How can a small protein grip the exposed edge of a β-strand and the helix beside it? The strand offers backbone hydrogen bonds, while the surrounding side chains mix oily surface with charges of both signs. That is the problem at this site on a methyltransferase domain-containing protein from an unclassified Mesorhizobium. All structures and binding changes here come from a computational model judging predicted interfaces, and none is measured.

Target: MADKTPERLEWAAATLAPGPADHILEVGCGHGVLLSLLAERLTTGTITAIDRSDKMVAAARARNAGHIASGKIAIRQAELASADFSGKTFDRILAVNVNVFWLKPARELAALRRLIDAEGKLFLFFEPPSPAQAEPIAEKLAANLEANGFRVAHKTFIVLGSAQGVCIVANPA

Starting minibinder, 75 residues: MERKYIRMYVEFYEPGKPPKRYYLYVTKDENGLKAYLTDRPDPSPELPLEELDVENMRFDEIVAAFLRILERLPR

Structure prediction before any mutation:
């Protein structure tokens, strides 16, 4: 009501476009606002989320307590490169503003390569600090994905008032 | 509430082809919000690929409509 969901997160949820039975992984879930949005699109599907910050995980769990109780959302404190998912794979994997993916992501992308379903998609969302940085960041993300077992399918860009969003979408190579 | 103009693009990559971009521009005129889909970086094209009346659409519905139209367009 008074606290409207940021358009950038609505854009992310719409861009992810999960089916109602999809299994989703969010890396770096923060306070869990996007988890709440994604849960509304699911019926039998599920969301697994990780963040390395205990404080973020606690906040995300509080925000999503009902969905956790029903089994739709599971949230863990974990680092992606070392996390155990008990052989699960995911139809959609996403990360929002997780800097490792454009820096030195080899270990992280190797982990995701094992976690993504053969027909799955990886979505890397970023909010560049300025318009001029949108293309360079997108190019770096794409290059990192191509070097680490993914094939980039498309890039999406949006301007939202003074803010901007970039998403690189990739398949397992 | 104040309405914001939206600008989006999607750029597709196909092996053996140059990248292909499609743009969505949402603008307001005297008849309300209009959306223009184009393959050129032009905010108000004379000959858009598609025109949509988005006056009564939520933001997420506009994004979804754009992505659905893109499923039908050449890559």
């Amino acid at each position: 009501m008074a606290d409207k969901t940021p358009e950038r997160l609505e854009w992310a949820a719409a861009t992810l476009a999960p089916g109602p039975a999809d299994h989703i992984l969010e890396v770096g879930c923060g306070h869990g606002v996007l988890l709440s949005l994604l849960a509304e699109r699911l019926t039998t599907g599920t969301i697994t989320a990780i963040d390395r910050s205990d404080k973020m995980v606690a906040a995300a769990r509080a925000r999503n307590a009902g969905h956790i109780a029903s089994g739709k959302i599971a949230i863990r404190q974990a680092e992606l490169a070392s996390a155990d998912f008990s052989g699960k794979t995911f139809d959609r994997i996403l990360a929002v503003n997780v800097n490792v993916f454009w820096l030195k992501p080899a270990r992280e992308l190797a982990a995701l390569r094992r976690l993504i379903d053969a027909e799955g998609k990886l979505f890397l969302f970023f909010e560049p600090p300025s318009p001029a940085q949108a293309e360079p960041i997108a190019e770096k993300l794409a290059a990192n994905l191509e070097a680490n077992g993914f094939r980039v399918a498309h890039k999406t860009f949006i301007v939202l008032g003074s803010a901007q969003g970039v998403c690189i979408v990739a398949n397992p190579a | 509430m104040e309405r914001k103009y939206i600008r989006m693009y999607v750029e597709f990559y196909e092996p053996g082809k140059p990248p292909k971009r499609y743009y969505l521009y949402v603008t307001k005129d005297e008849n309300g919000l209009k959306a223009y889909l184009t393959d050129r970086p032009d905010p108000s094209p004379e000959l858009p690929l598609e025109e949509l009346d988005v006056e009564n659409m939520r933001f997420d519905e506009i994004v979804a409509a754009f992505l659905r139209i893109l499923e039908r367009l050449p890559r």

The binder's first strand pairs with the target's backbone at A153, K155, F157 and V159, and the binder's helix lies against the target's helix around W11. Each round alters the working design, the best so far, and is compared with it.

## Round 1: L24I

Q: Binder L24, on the second strand, makes no lasting contact with the target. What does L24I do?

A: Predicted affinity falls, and leucine stays. The isoleucine is also out of contact, while binder M8 loses touch with target W11. Branching nearer the backbone may disturb the binder's own packing, but the contacts leave the cause unclear.

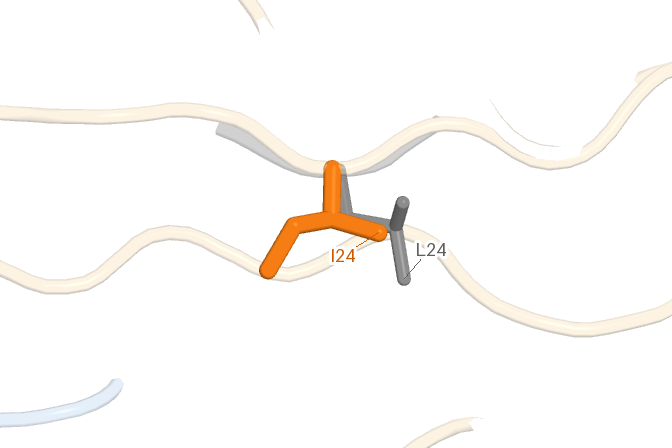
L24I, with no target residue near enough to draw; close-ups show old side chains in gray, new ones in orange and target residues in blue. In every panel, a dashed line is a polar contact in that particular model; only those that persist from model to model count as bonds in the text.

## Round 2: Y9R and F12Y

Q: On the binder's first strand, Y9 hydrogen-bonds to target E135 and both pairs with and leans on target F157. Binder F12 rests against target H154. What follows from Y9R with F12Y?

A: The pair is predicted to stabilize the complex, and both enter the working design. Binder R9 forms a salt bridge with target E135 and keeps the F157 contacts, while binder Y12 still meets target H154. Binder E11 now lies near the similarly charged target E135, and binder M8 leaves target W11. The salt bridge plausibly helps, but neither change is tested alone.

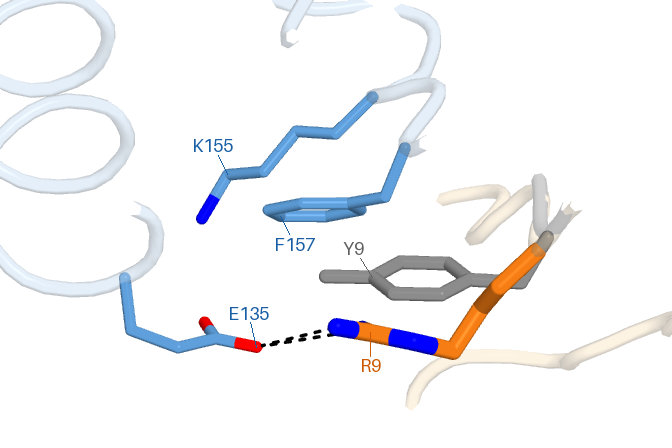
Y9R with target E135, K155 and F157.

## Round 3: R3Q

Q: Binder R3, early in the first strand, only grazes target E7. How does R3Q fare?

A: Predicted affinity holds about level, so arginine remains. Glutamine makes no persistent contact, and the fleeting encounter it replaces apparently contributes little.

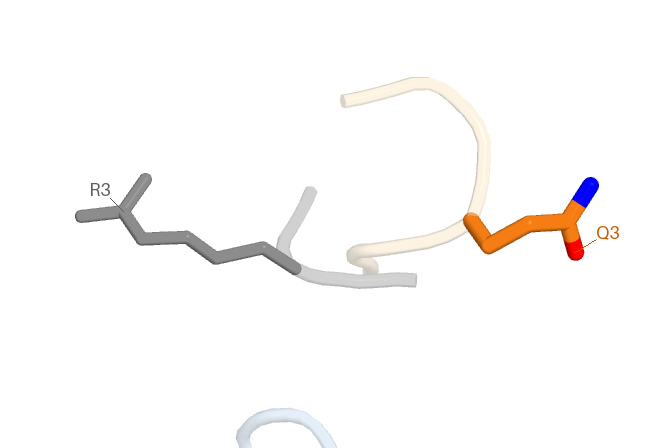
R3Q, with the old binder overlaid on the new pose and no target residue near enough to draw.

## Round 4: V10L

Q: Binder V10, in the paired strand, nestles against target H154 and T156. What is the effect of V10L?

A: The variant is expected to be a weaker binder and is dropped. Leucine keeps target H154 but loses T156, and binder Y13 slips off target V152. Valine's compact, branched shape suits β-strands and probably fits this spot better.

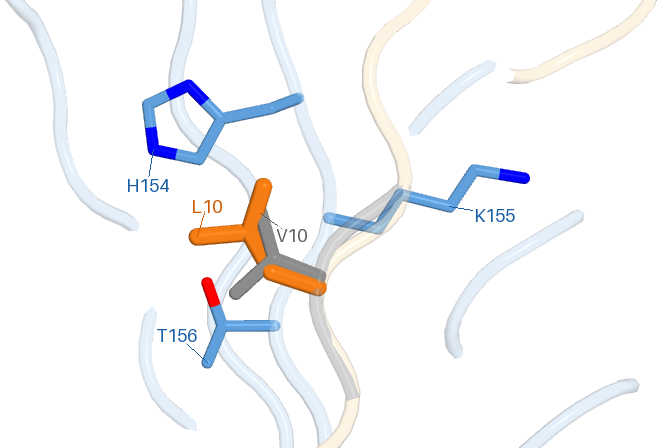
V10L with target H154, K155 and T156.

## Round 5: I6D and F59E

Q: Binder I6, on the strand, touches target I158 and L160. Binder F59, on the helix, covers those residues along with target E7, E10 and W11. What happens with I6D and F59E?

A: This combination underperforms in silico and is set aside. Binder D6 merely brushes target V159, E59 faces the negative charge of target E7, and binder V63 shifts from target W11 and A14 to I158. Acids are likely poor partners for an oily patch bordered by glutamates, though the loss cannot be divided between the two changes.

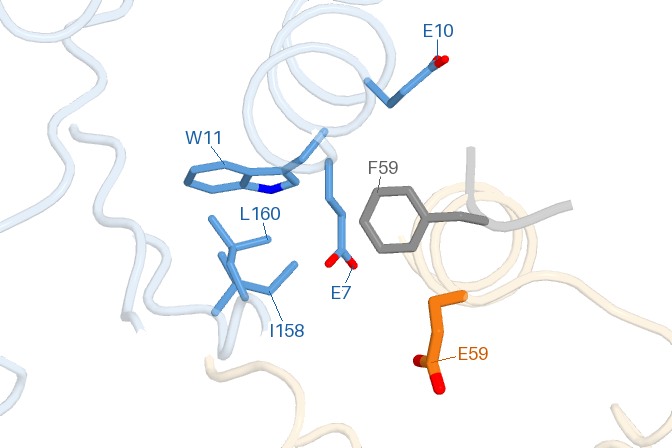
F59E with target E7, E10, W11, I158 and L160.

## Round 6: Y12L and Y13M

Q: Binder Y12 touches target H154. Binder Y13 lies across target V152, H154 and K155, hydrogen-bonds to K155 and pairs with the A153 backbone. What comes of Y12L with Y13M?

A: By the model, this version is less likely to bind, so both tyrosines stay. Binder L12 still meets target H154. Binder M13 keeps the backbone pairing but gives up H154 and the bond to K155. Farther away, binder D60 gains a salt bridge with target R41, while binder I6 and F59 lose target I158 and L160, respectively. The missing rings may matter, but their separate roles are unresolved.

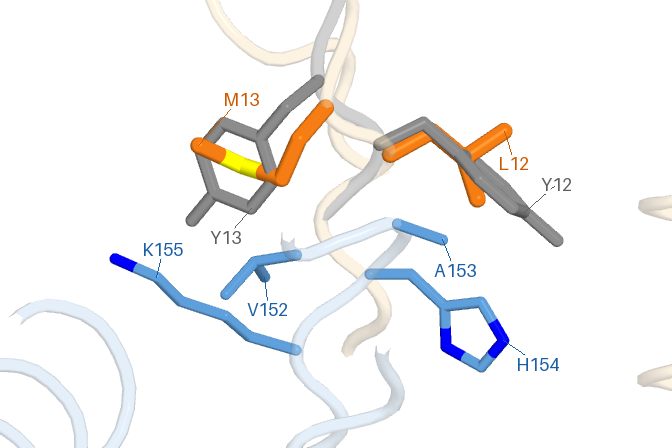
Y12L and Y13M with target V152, A153, H154 and K155.

## Round 7: D60K

Q: Binder D60, on the helix, sits near target E10, another acid. What does reversing its charge with D60K do?

A: The prediction hardly moves, and aspartate is retained. Lysine makes only glancing contact with target E10, and binder L67 picks up target A14. Water may screen these charges enough that neither sign matters much.

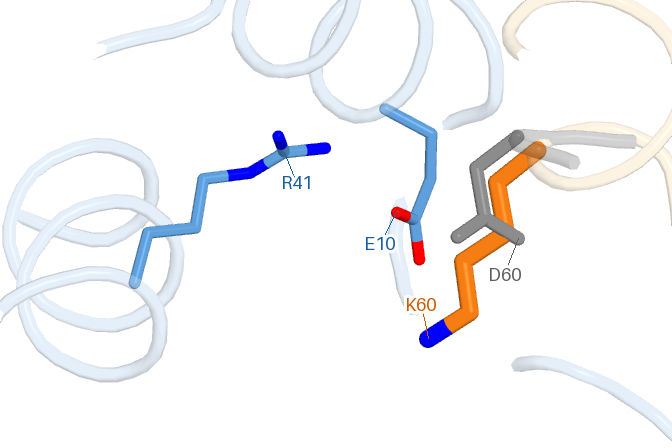
D60K with target E10 and R41.

## Round 8: Y13W

Q: Binder Y13 spans target V152 through K155, with both packing and hydrogen bonds. How does Y13W compare?

A: Tryptophan is predicted to destabilize the complex and is not adopted. It only skims target A153, losing the backbone pairing and tyrosine's other contacts, although binder E11 gains a salt bridge with target K155. The larger ring system probably cannot settle where tyrosine does.

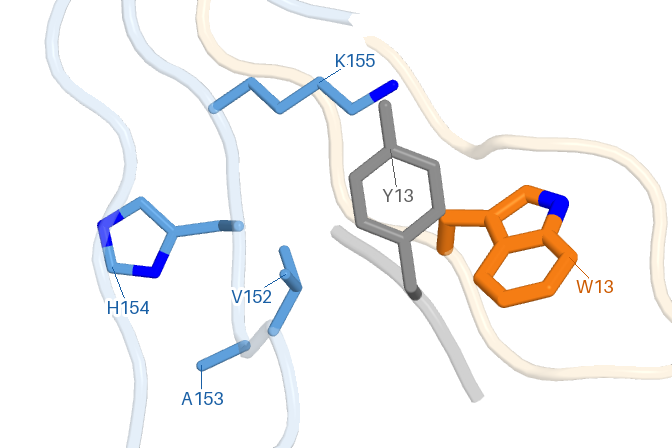
Y13W with target V152, A153, H154 and K155.

## Round 9: E11N

Q: Binder E11 pairs with the backbone of target K155 and lies near the acidic target E135. What does E11N bring?

A: Predicted affinity falls, so glutamate stays. Asparagine keeps the backbone bond and removes the meeting of negative charges, so the contacts do not explain the loss. Glutamate may be attracted to target K155, and asparagine is generally less at home in a strand.

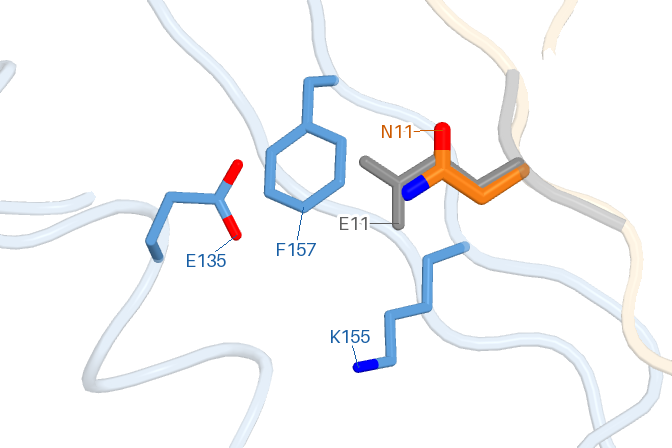
E11N with target E135, K155 and F157.

## Round 10: E11K and Y12K

Q: Binder E11 pairs with target K155, and binder Y12 leans on target H154. What is the result of E11K with Y12K?

A: The variant is expected to be a much weaker binder and is discarded. The backbone pairing survives, but binder K11 puts positive charge beside target K155. Binder K12 still touches target H154, while binder Y13 loses it. Repulsion is a reasonable suspect, though either lysine could contribute.

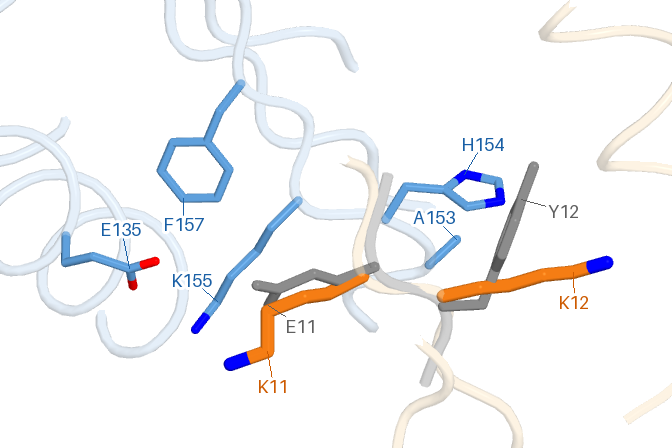
E11K and Y12K with target E135, A153, H154, K155 and F157.

## Round 11: L67Y

Q: Binder L67, on the helix, rests against target T15. What does L67Y do?

A: Tyrosine outperforms leucine in silico and joins the working design. It lies against target A14 and T15 and hydrogen-bonds to T15 and T156. A ring tipped with a hydroxyl seems well suited to bridging these threonines, one on the target's helix and one on its strand.

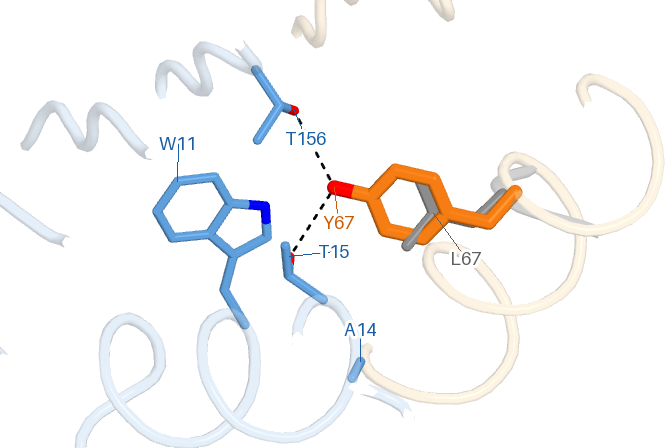
L67Y with target W11, A14, T15 and T156.

## Round 12: Y67M

Q: Binder Y67 contacts target A14 and bonds to target T15 and T156. How does Y67M fare?

A: Predicted affinity drops, and tyrosine is kept. Methionine loses those contacts and just brushes target H154. Like leucine, it has neither ring nor hydroxyl, which likely explains why both trail tyrosine.

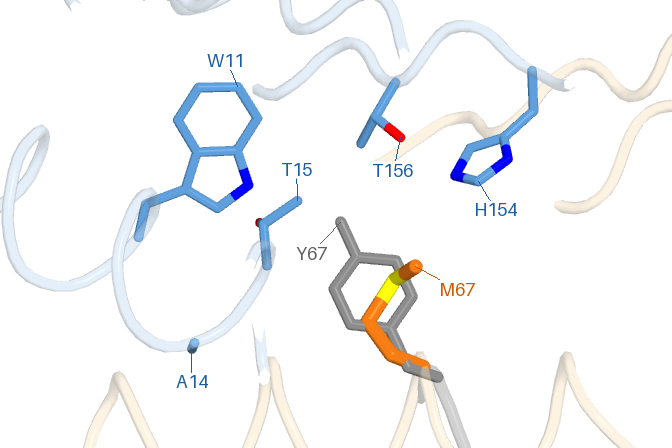
Y67M with target W11, A14, T15, H154 and T156.

## Round 13: E2A

Q: Binder E2 sits in a loop without regular target contact. What follows from E2A?

A: The two versions are about even in silico, and the working design stands. Alanine is also away from the interface. Binder M8 regains target W11, suggesting that this contact alone decides little.

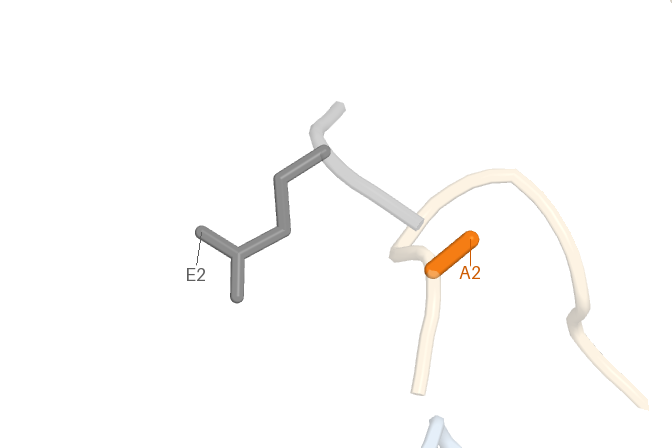
E2A, with the old binder overlaid on the new pose and no target residue near enough to draw.

## Round 14: I6L

Q: Binder I6 sits against target I158 and L160. What is the effect of I6L?

A: Predicted stability is essentially unchanged, so isoleucine remains. Leucine touches the same residues, and this oily surface seems to accept either branching pattern.

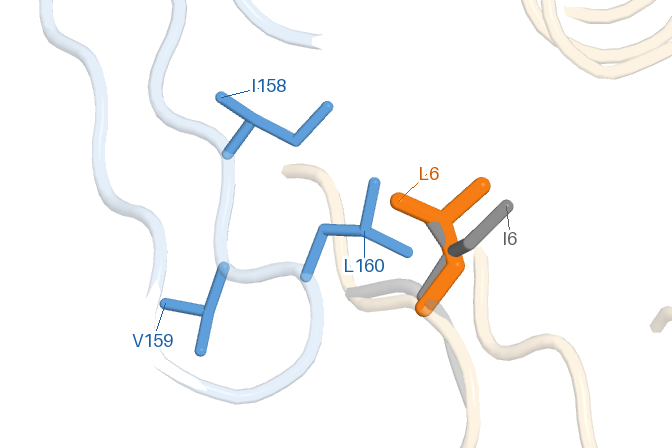
I6L with target I158, V159 and L160.

## Round 15: R7D

Q: Binder R7 pairs with the backbone of target V159 and lies against that residue. What happens with R7D?

A: By the model, binding is about as likely as before, and the change is not carried forward. Aspartate preserves both interactions amid small shifts along the strand. This position probably works mainly through its backbone, making its charge unimportant.

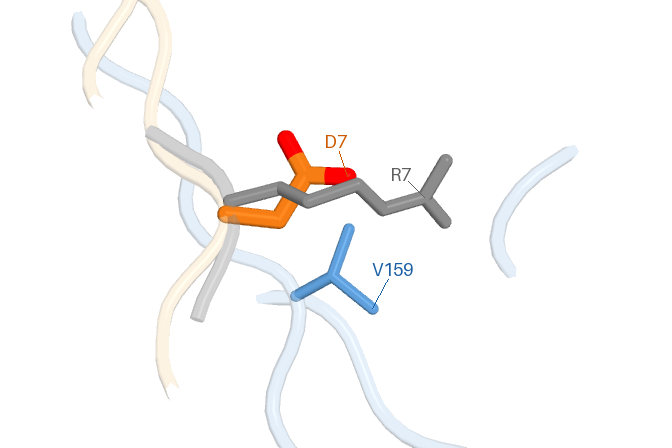
R7D with target V159.

## Round 16: F59L

Q: Binder F59 covers target E7, E10, W11, I158 and L160. How does F59L compare?

A: Predicted affinity stays much the same, and phenylalanine remains. Leucine reaches only target E7 and L160, and binder Y67 loses its hydrogen bond to target T15. The contacts do not show why this costs so little; a smaller oily side chain may simply suffice.

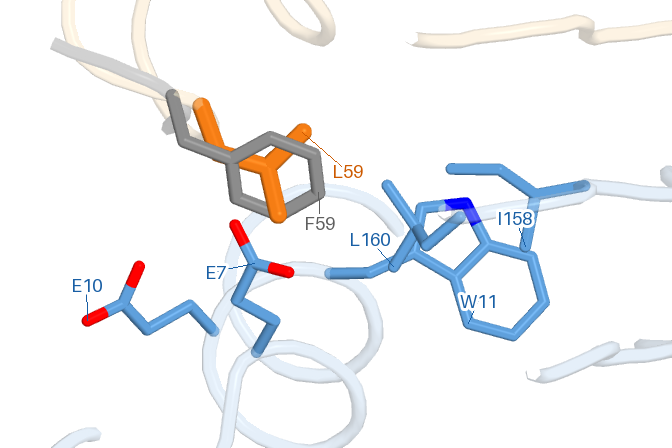
F59L with target E7, E10, W11, I158 and L160.

## Round 17: P43D and Y67L

Q: Binder P43 lies in a loop clear of the target, while binder Y67 engages target A14, T15 and T156. What comes of P43D with Y67L?

A: The pair is predicted to destabilize the complex, and neither change is kept. Binder D43 stays out of contact, and L67 only grazes target A14 and T15, without hydrogen bonds. Round 11 points to the loss of tyrosine as the likely cause, though P43D is never tested alone.

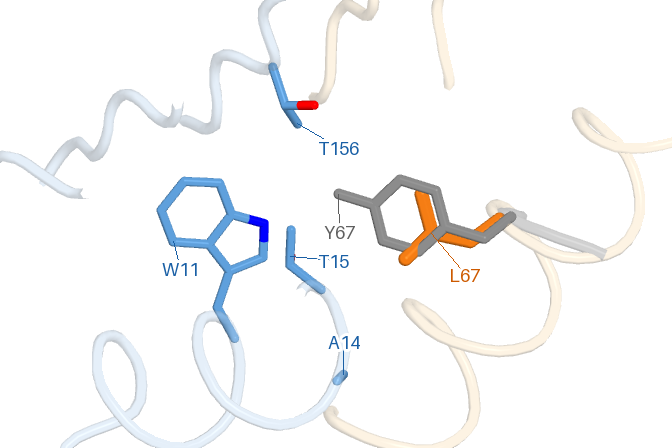
Y67L with target W11, A14, T15 and T156.

## Round 18: I6F

Q: Binder I6 meets the oily side chains of target I158 and L160. What does I6F do?

A: Predicted affinity rises, and phenylalanine enters the working design. It keeps both partners, while binder Y5 now hydrogen-bonds to target E7 and leans on target L160, and binder M8 returns to target W11. The broader ring may fill the space better than isoleucine or leucine and help seat its neighbors.

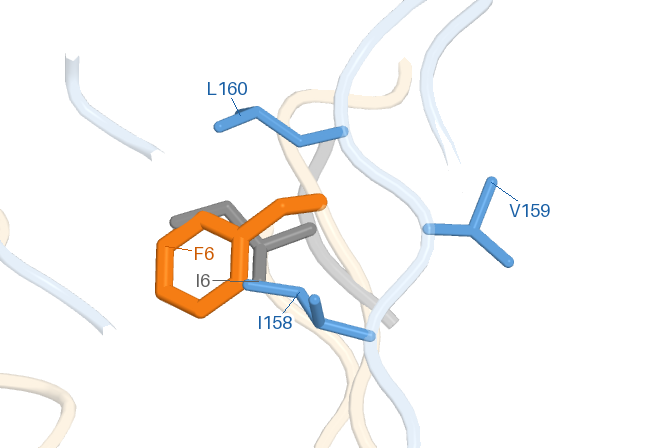
I6F with target I158, V159 and L160.

## What this target wants

The best design comes from round 18 and carries I6F, Y9R, F12Y and L67Y. It is expected to be a far stronger binder than the starting design, and its interface is predicted with confidence.

Final sequence: MERKYFRMRVEYYEPGKPPKRYYLYVTKDENGLKAYLTDRPDPSPELPLEELDVENMRFDEIVAAFYRILERLPR

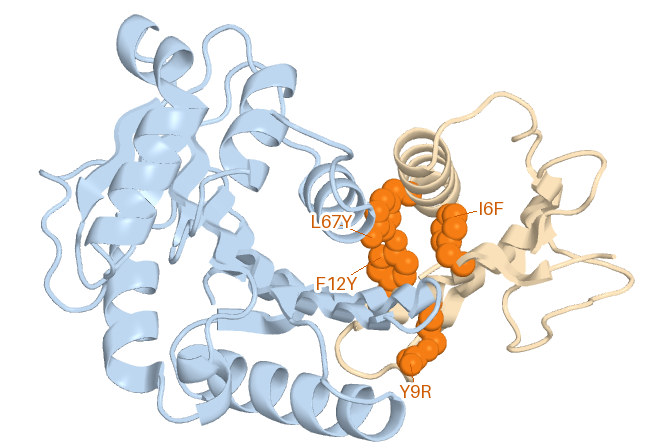
The final complex, with the target in pale blue, the binder in pale orange and side chains that differ from the start as orange spheres.

The predictions favor a binder strand that pairs through positions 7, 9, 11 and 13 with target V159, F157, K155 and A153. Along that strand, they prefer phenylalanine at 6 against target I158 and L160, compact valine at 10, glutamate at 11, and tyrosine at 13 across target V152, H154 and K155. Arginine at 9, facing target E135, and tyrosine at 12, on target H154, are favored as a pair.

On the binder's helix, the model favors tyrosine at 67, reaching target T15 and T156, and accepts phenylalanine or leucine at 59. It tolerates the charge changes tried at binder positions 2, 3, 7 and 60.

The predictions argue against acids at binder positions 6 and 59 together, lysines at 11 and 12 together, and replacing the tyrosines at 12 and 13 with leucine and methionine. They also disfavor leucine at 10, asparagine at 11, tryptophan at 13, leucine or methionine at 67, and even isoleucine at 24, away from the interface.